# Fitting a minibinder to ribosomal RNA large subunit methyltransferase H

An arginine projects from a helix of ribosomal RNA large subunit methyltransferase H from Bacteroidota, offering a binder both a charged tip to pair with and a long stem to lean against. This protein is our target, and the binder is a 74-residue design with two helices. All structures and binding outcomes here are computed predictions, and none comes from an assay.

Target sequence: MIELWTIGKPKFTFINEGEQEFVRRIRHYSKFSVESIEVKMSSRKNMSSSDVKLAEAEVIFKRLGDKKTLILLDERGKRYDSISFANKIEHWQVNAREGLVFLIGGAYGFDEALYSRAHDKVSLSDLTFSHQLIRLIFLEQLYRAHTILRGEKYHNP

Starting binder: GVEETKDRIDSTRFIIRMFNKALEFVEDGKLEGSEEQKKKAKKLIKKILKFGKKLLKELKEELEEEEEEEEEEQ

Predicted starting complex, target first:
């Protein structure tokens, strides 16, 4: 059971369509969903970056609870090649009894409380400026991880 | 088996199509960001495409071998 949570929705048709196709193909291997989380901003027009990050964290904590495993997609996270990422996915799935959640943050990144709550951080690329493209990159890496695990298990057992 | 390899070929073709669209998206200037950020995006997308094309070739070769093995077992 793996979930991708994103703060914000796909803004472009081809990304939305590609996301749906990736979900269908990844579901061949495991339970998987993508959820876009809408964070209602205060009626105040001039929220600070800290205010925005706190509001985002509060919504995430309500949905997450205390038992799910949280992995942040963050430029300062660990980088993995495709084989090591696949092995890490398998490790996280085995240890995530209540579910495994990957989170793509909003424009300002993550509040400190989310860093403290997270089990790990992963960096997929230097593309922190485009959360729309990060969606596709994560989905491709996750799909590839599943194909590696399926092939390794088929050839190695 | 043959069916699994065909499914992987289909999925690899999908990935190639998607990242060709992503490359066009960046080249058409629809991705906001500096020229350096756009250059990094294109480089990463091209790397994904190169891997996908190589994988597609390998999967087609694997499919041929698997189809030949099924014919020999008949």
């Amino acid at each position: 059971m793996i979930e991708l949570w994103t703060i914000g929705k796909p803004k472009f048709t081809f990304i939305n369509e590609g996301e749906q196709e990736f979900v269908r193909r990844i579901r061949h291997y495991s339970k998987f969903s993508v959820e876009s989380i809408e964070v209602k901003m205060s009626s105040r027009k001039n929220m600070s970056s800290s205010d925005v990050k706190l509001a985002e964290a509060e919504v995430i904590f309500k949905r997450l609870g205390d038992k799910k495993t949280l992995i942040l997609l963050d430029e300062r996270g660990k980088r993995y090649d495709s084989i090591s990422f696949a092995n890490k996915i398998e490790h996280w799935q085995v240890n995530a009894r209540e579910g495994l959640v990957f989170l793509i943050g909003g424009a300002y990144g993550f509040d400190e409380a989310l860093y403290s709550r997270a089990h790990d951080k992963v960096s997929l690329s230097d593309l922190t400026f485009s959360h729309q493209l990060i969606r596709l990159i994560f989905l491709e890496q996750l799909y590839r991880a599943h194909t590696i695990l399926r092939g390794e298990k088929y050839h190695n057992p | 088996g043959v069916e699994e390899t065909k499914d992987r070929i289909d999925s690899t073709r999908f990935i190639i199509r998607m990242f060709n669209k992503a490359l066009e998206f960046v080249e058409d200037g629809k991705l906001e960001g500096s020229e350096e950020q756009k250059k990094k995006a294109k480089k990463l997308i091209k790397k994904i495409l190169k891997f996908g094309k190589k994988l597609l070739k390998e999967l087609k070769e694997e499919l041929e071998e698997e189809e030949e093995e099924e014919e020999e077992e008949q």

The arginine is target R25, and it meets D10, S11 and F14 of the binder's first helix. In each round, a script makes substitutions in the parent, meaning the best design so far. Residues belong to the binder unless marked as the target's; note that both chains have an F14.

## The connecting loop and the arginine site

Round 1 tries L31M/Q37F/I48V. Loop residue L31 rests on target F129, S130 and L133, while in the second helix Q37 meets target F129 and I48 meets target E140. Claim: this variant binds better than the parent. Agree or disagree?

Result: Disagree; predicted binding is far worse, with no reliable placement on the target. Reshaping these side chains together may spoil their fit.

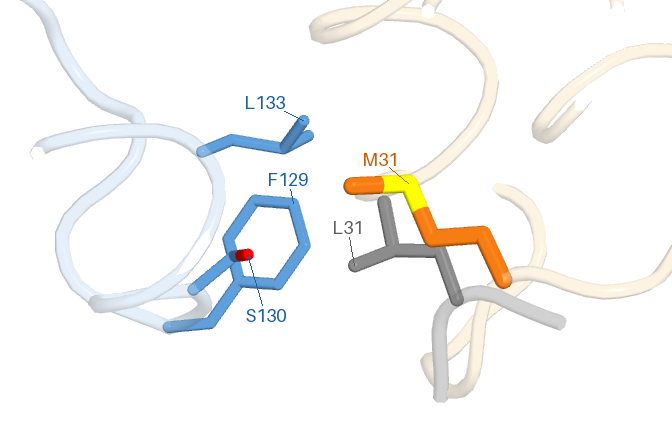
L31M overlaid on the parent's pose near target F129, S130 and L133, with the old side chain gray, the new one orange and target residues blue. In every panel, a dashed line is a polar contact in that particular model; the text counts only contacts that most of the models share.

Round 2 tries D10E/M18F in the first helix. D10 forms a salt bridge with target R25, and M18 lies against target F14, G18 and L136. Does the swap change the binder's hold?

Result: Yes, its predicted hold weakens. E10 only grazes the arginine, and F18 retains just target G18. L31 gains target F12, but F19 loses target I137. The shorter acid and flexible methionine probably fit these surfaces better.

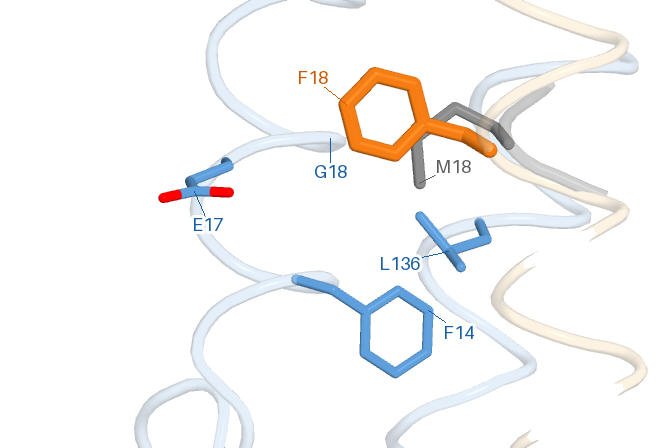
M18F beside target F14, E17, G18 and L136.

Round 3 tries D10W/E32I. D10 pairs with target R25, while loop residue E32 brushes target F129. Is the variant at least as good as the parent?

Result: No, it is predicted to fall far short, and no dependable complex emerges. Tryptophan cannot form the salt bridge, a plausible cause, though E32I may contribute.

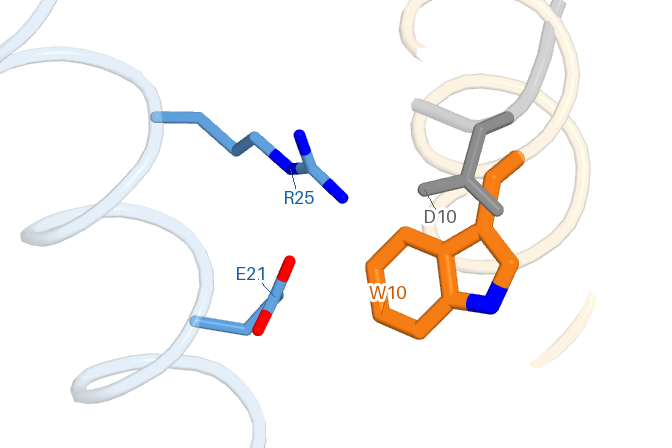
D10W beside target E21 and R25.

## The first helix and its hydrophobic neighbours

Round 4 tries F19L/F25L/K40F. F19 sits against target L136, I137 and E140, F25 against target F12 and F14, and second-helix K40 against target D126. Should this variant bind worse than the parent?

Result: Yes, far worse in the prediction, with no settled binding position. Leucine is hydrophobic too, but may not fill the space these rings occupy.

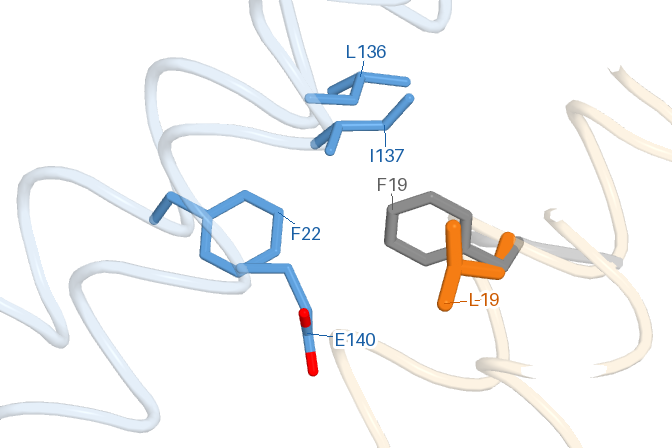
F19L overlaid on the parent's pose near target F22, L136, I137 and E140.

Round 5 tries F19K/F51E. F19 contacts the patch around target I137 and E140, and second-helix F51 leans on target R144. Claim: this variant is the better binder. Agree or disagree?

Result: Disagree; computed binding is much poorer. K19 forms a salt bridge with target E140 and K30 reaches target F12, but E51 finds no steady partner. I15, L44 and I48 lose target Y143, I137 and E140, respectively. Complementary charge apparently cannot replace the packing.

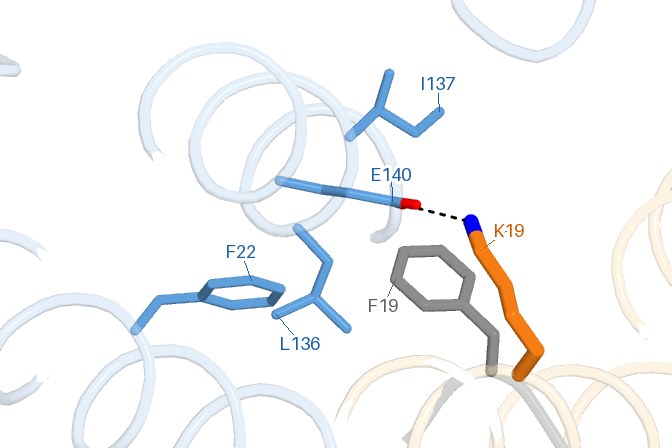
F19K among target F22, L136, I137 and E140.

Round 6 tries F14L/A22S. Binder F14 spans target G18, E21, F22 and R25, while A22 lightly touches target F14 and L133. Does the binder hold on any differently?

Result: Yes, its modelled hold is far weaker and its placement uncertain. Glycine leaves an open patch on the target helix, which a flat ring may cover better than leucine does.

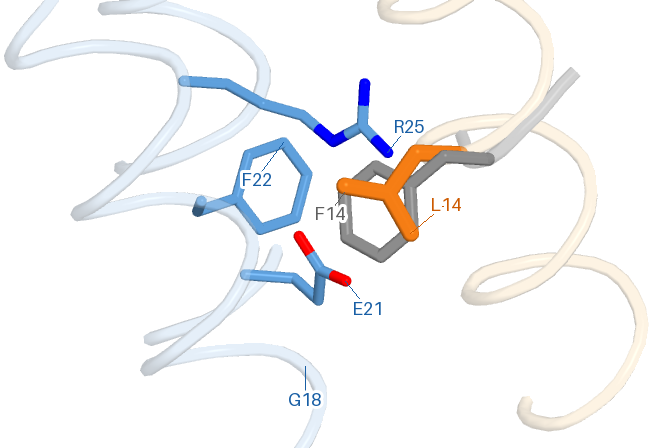
F14L overlaid on the parent's pose near target G18, E21, F22 and R25.

Round 7 tries F19L/L31D. F19 meets target L136, I137 and E140, and L31 meets target F129, S130 and L133. If the parent sets the bar, does this variant clear it?

Result: No, predicted binding falls far below it, without a convincing complex. Losing the ring and placing an acid by nonpolar side chains could each be costly.

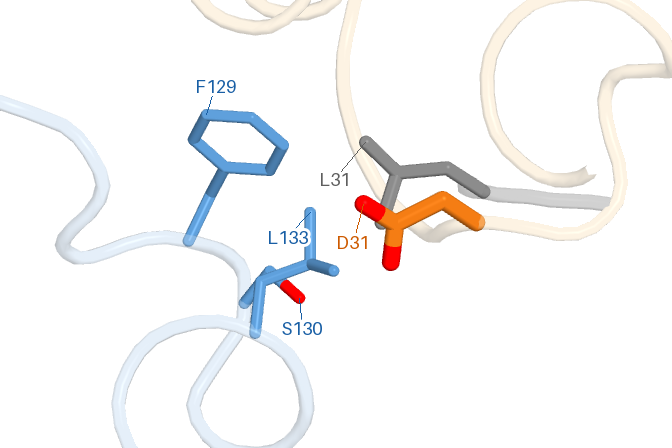
L31D overlaid on the parent's pose near target F129, S130 and L133.

Round 8 tries S11N/A22G. S11 hydrogen-bonds to target R25 and touches target Y143, while A22 skims target F14 and L133. Should we expect weaker binding?

Result: Yes, much weaker binding is predicted, with no trustworthy arrangement of the chains. Glycine may destabilize the helix, and asparagine may not reproduce serine's hydrogen bond.

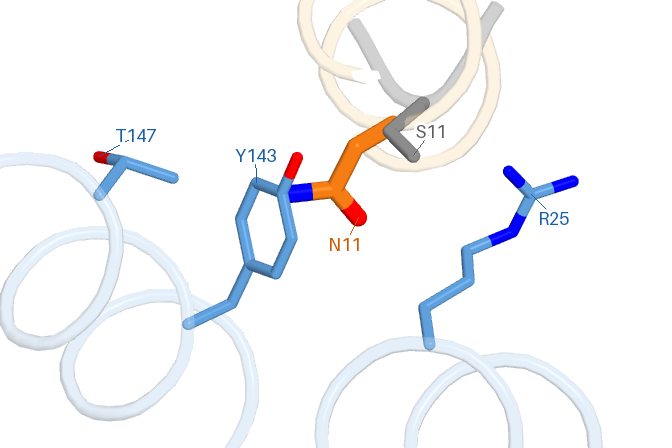
S11N overlaid on the parent's pose near target R25, Y143 and T147.

Round 9 tries F25W/K40Y. F25 nestles against target F12 and F14, and K40 contacts target D126. Claim: the variant outperforms the parent. Agree or disagree?

Result: Disagree; it is predicted to bind far worse and cannot be placed reliably. Tryptophan's double ring may be too bulky, or the loss of lysine near a target acid may matter.

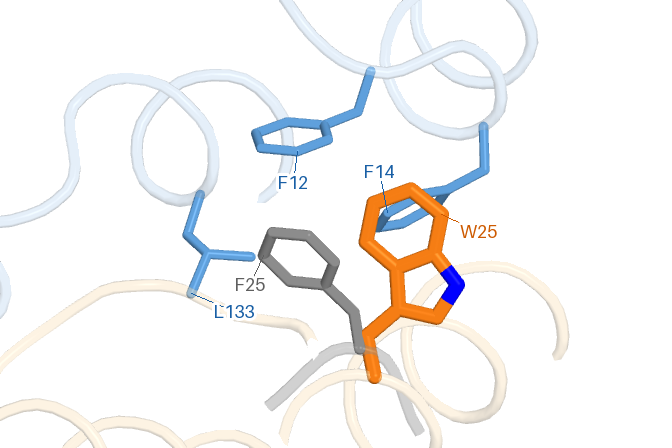
F25W overlaid on the parent's pose near target F12, F14 and L133.

Round 10 tries S11D/F25D. S11 sits by target R25 and Y143, and F25 by target F12 and F14. Does this swap alter the grip?

Result: Yes, the predicted grip is far poorer, with no clear docking position. An acid facing two phenylalanines is the likelier problem, but this pair cannot tell us what either substitution does alone.

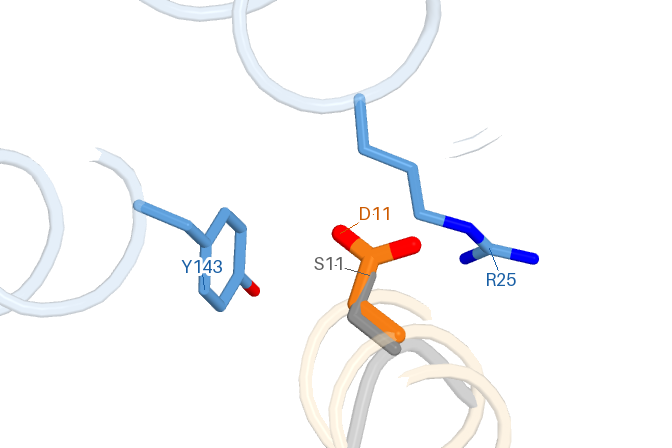
S11D overlaid on the parent's pose near target R25 and Y143.

## Both helices and the target's C-terminal region

Round 11 tries E4H/L44V/E58L, with the starting design still the parent. L44 rests on target L127 and I137. Neither E4 in the first helix nor E58 in the second has a steady partner. Does the variant at least match the parent?

Result: Yes, and it surpasses it in predicted binding, becoming the new parent. H4 brushes target E152, V44 grazes target S125 and I137, L58 has no steady contact, and L31 gains target F12. These contacts explain little, though removing an acid near target E152 may help.

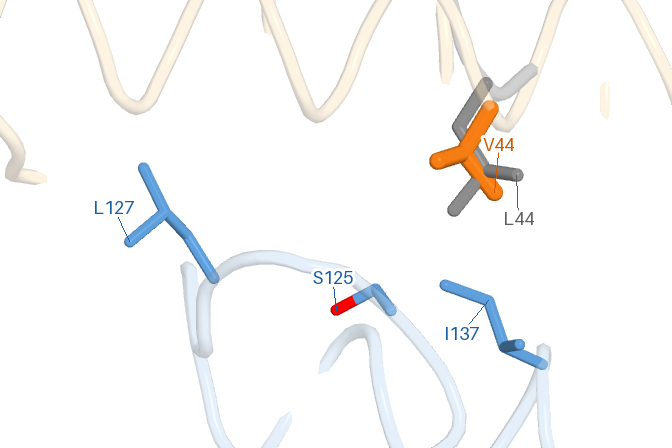
L44V beside target S125, L127 and I137.

Round 12 tries F14D/V44L/L55E. Binder F14 covers the target helix around G18, V44 skims target S125 and I137, and second-helix L55 touches target Y154. Should this bind worse than the new parent?

Result: Yes, it is expected to bind far worse. D14 has no steady contact, D10 loses its salt bridge, and R8 loses target E152 and K153. L44 meets target I137 and new hydrogen bonds appear, including one from E55 to target H155, but these apparently cannot offset the missing ring.

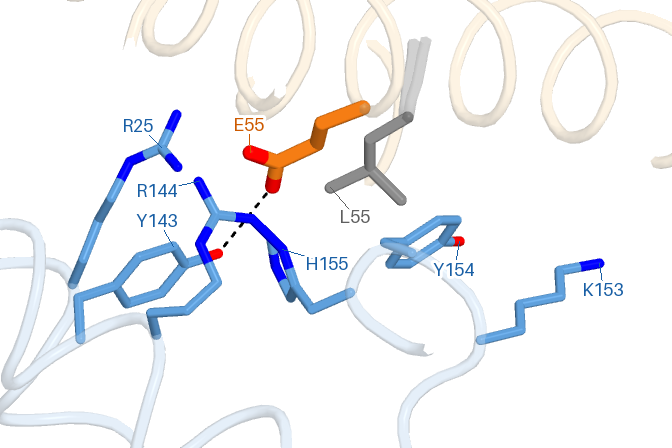
L55E with target residues including K153, Y154 and H155.

Round 13 tries F19L/K40L. In this parent, F19 contacts target F22, L136, I137 and E140, while K40 forms a salt bridge with target D126 and touches target L127. Claim: binding improves. Agree or disagree?

Result: Disagree; predicted binding drops sharply, leaving no credible complex. Every F19L variant so far has fared badly, which suggests the ring matters, although it is never changed alone.

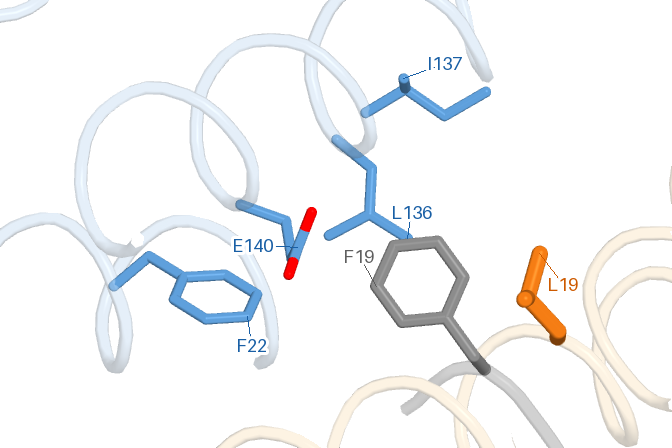
F19L among target F22, L136, I137 and E140.

Round 14 tries D7M/S11D in the first helix. D7 has no steady partner, and S11 hydrogen-bonds to target R25. Does the binder hold on differently?

Result: Yes, it is predicted to hold on better, and both substitutions carry forward. M7 rests on target H28, while D11 forms a salt bridge with target R25 and a hydrogen bond to target Y143. R8 gains target Y143 and T147. These additions probably outweigh the approach of positive R17 to target R25. S11D also appeared in round 10, so a poor combination need not rule out each of its members.

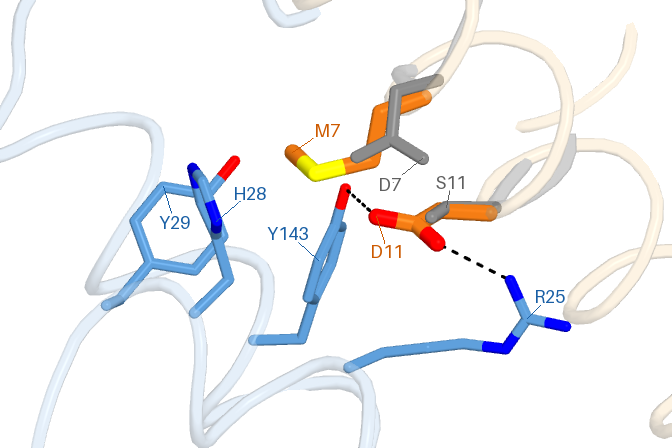
S11D and D7M near target R25, H28, Y29 and Y143.

## Around the target's exposed phenylalanines

Round 15 tries E32K/E35K. Loop residue E32 brushes target F129, and second-helix E35 has no steady contact. Does this variant meet the standard of the new parent?

Result: Yes, it roughly matches it in predicted binding, and the parent stays. K32 still only brushes target F129, and K35 finds no partner, so charge probably matters little here.

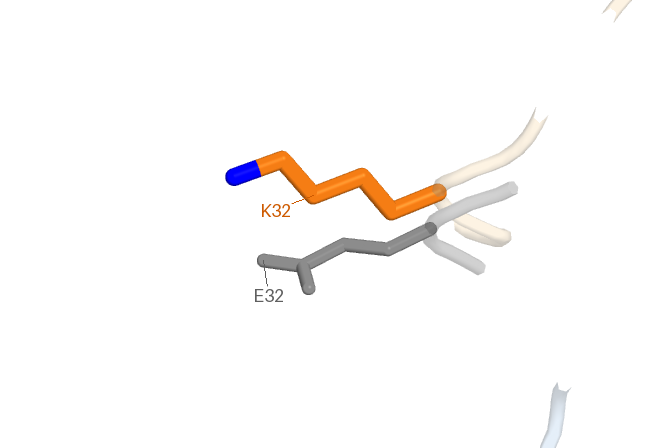
E32K, with no target residue close enough to be drawn.

Round 16 tries A41Y/I48R in the second helix. A41 touches target L127, and I48 lies against target E140. Should the variant bind worse?

Result: No, predicted binding is about the same, and neither substitution is kept. Y41 meets target F129 and L133 and hydrogen-bonds to the backbone of target S130. R48 touches target I137 and pairs with target E140, but sits near positive target R144. That repulsion and losses elsewhere, including R8's hydrogen bond to target Y143, may cancel the gains.

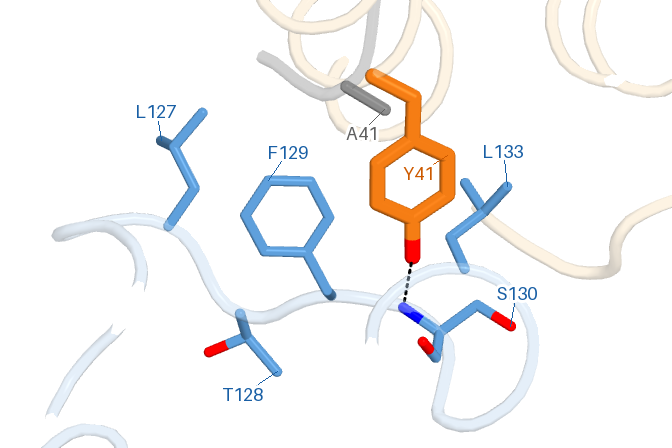
A41Y beside target L127, T128, F129, S130 and L133.

Round 17 tries F14N/A22M/K38T. Binder F14 covers target G18, E21, F22 and R25. A22 grazes target F14 and L133, and second-helix K38 grazes target F129. Claim: this is a better binder. Agree or disagree?

Result: Disagree; modelled binding is far worse, with no reliable placement. Losing the ring at position 14 is again a likely cause, though methionine could also crowd position 22.

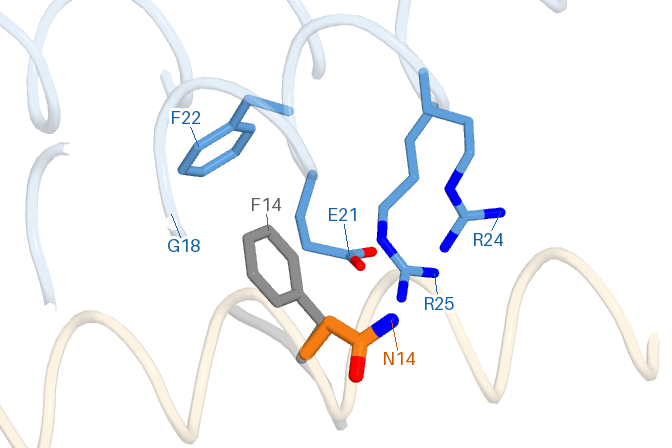
F14N overlaid on the parent's pose near target G18, E21, F22, R24 and R25.

Round 18 tries F25Y/A41G. F25 lies against target F12 and F14, and A41 against target L127. Does the swap change the hold?

Result: Not really; the predicted hold is similar, and the parent stays. Y25 keeps both aromatic partners, probably because it preserves the ring's shape. G41 only skims target F129 and L133, while K40 picks up target L127.

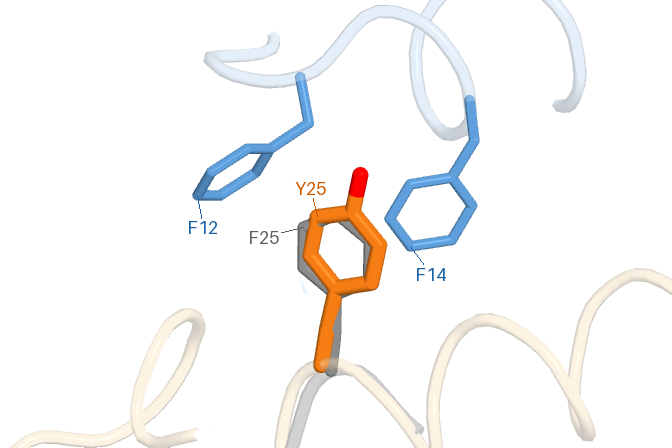
F25Y beside target F12 and F14.

## The whole interface

The best design comes from round 14 and carries E4H/D7M/S11D/L44V/E58L. It is predicted to bind far better than the start, with a confidently modelled interface.

Final binder: GVEHTKMRIDDTRFIIRMFNKALEFVEDGKLEGSEEQKKKAKKVIKKILKFGKKLLKLLKEELEEEEEEEEEEQ

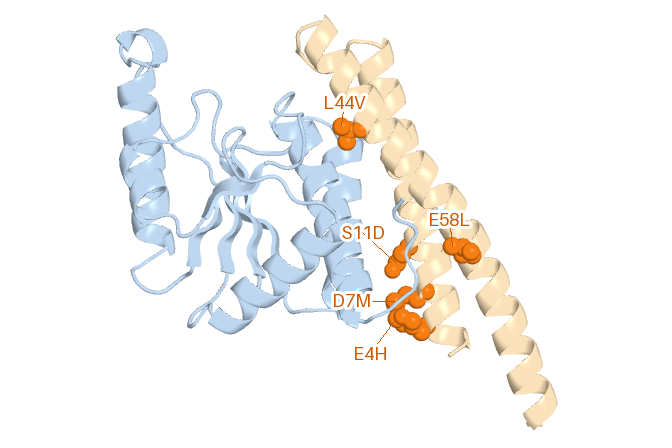
The final complex, with the target pale blue, the binder pale orange and side chains that differ from the start as orange spheres.

The predictions favor a hydrophobic face on the first helix: phenylalanine at 14 over target G18 and F22, flexible methionine at 18, phenylalanine at 19 against target L136 and I137, and phenylalanine or tyrosine at 25 beside target F12 and F14. Leucine at 31 extends that face into the loop.

Around target R25, they favor aspartates at 10 and 11, with methionine at 7 reaching target H28. In the best design, H4 and R8 engage target E152, while F51, L55 and L58 lie along the target's C-terminal loop. Positions 32, 35, 41 and 48 appear more tolerant.

The predictions disfavor combinations that shrink the central aromatic residues, put charges in their place or disrupt the salt bridge at position 10. Because every substitution comes with others, these preferences remain inferences, but they point toward preserving the aromatic packing and adding polar partners around it.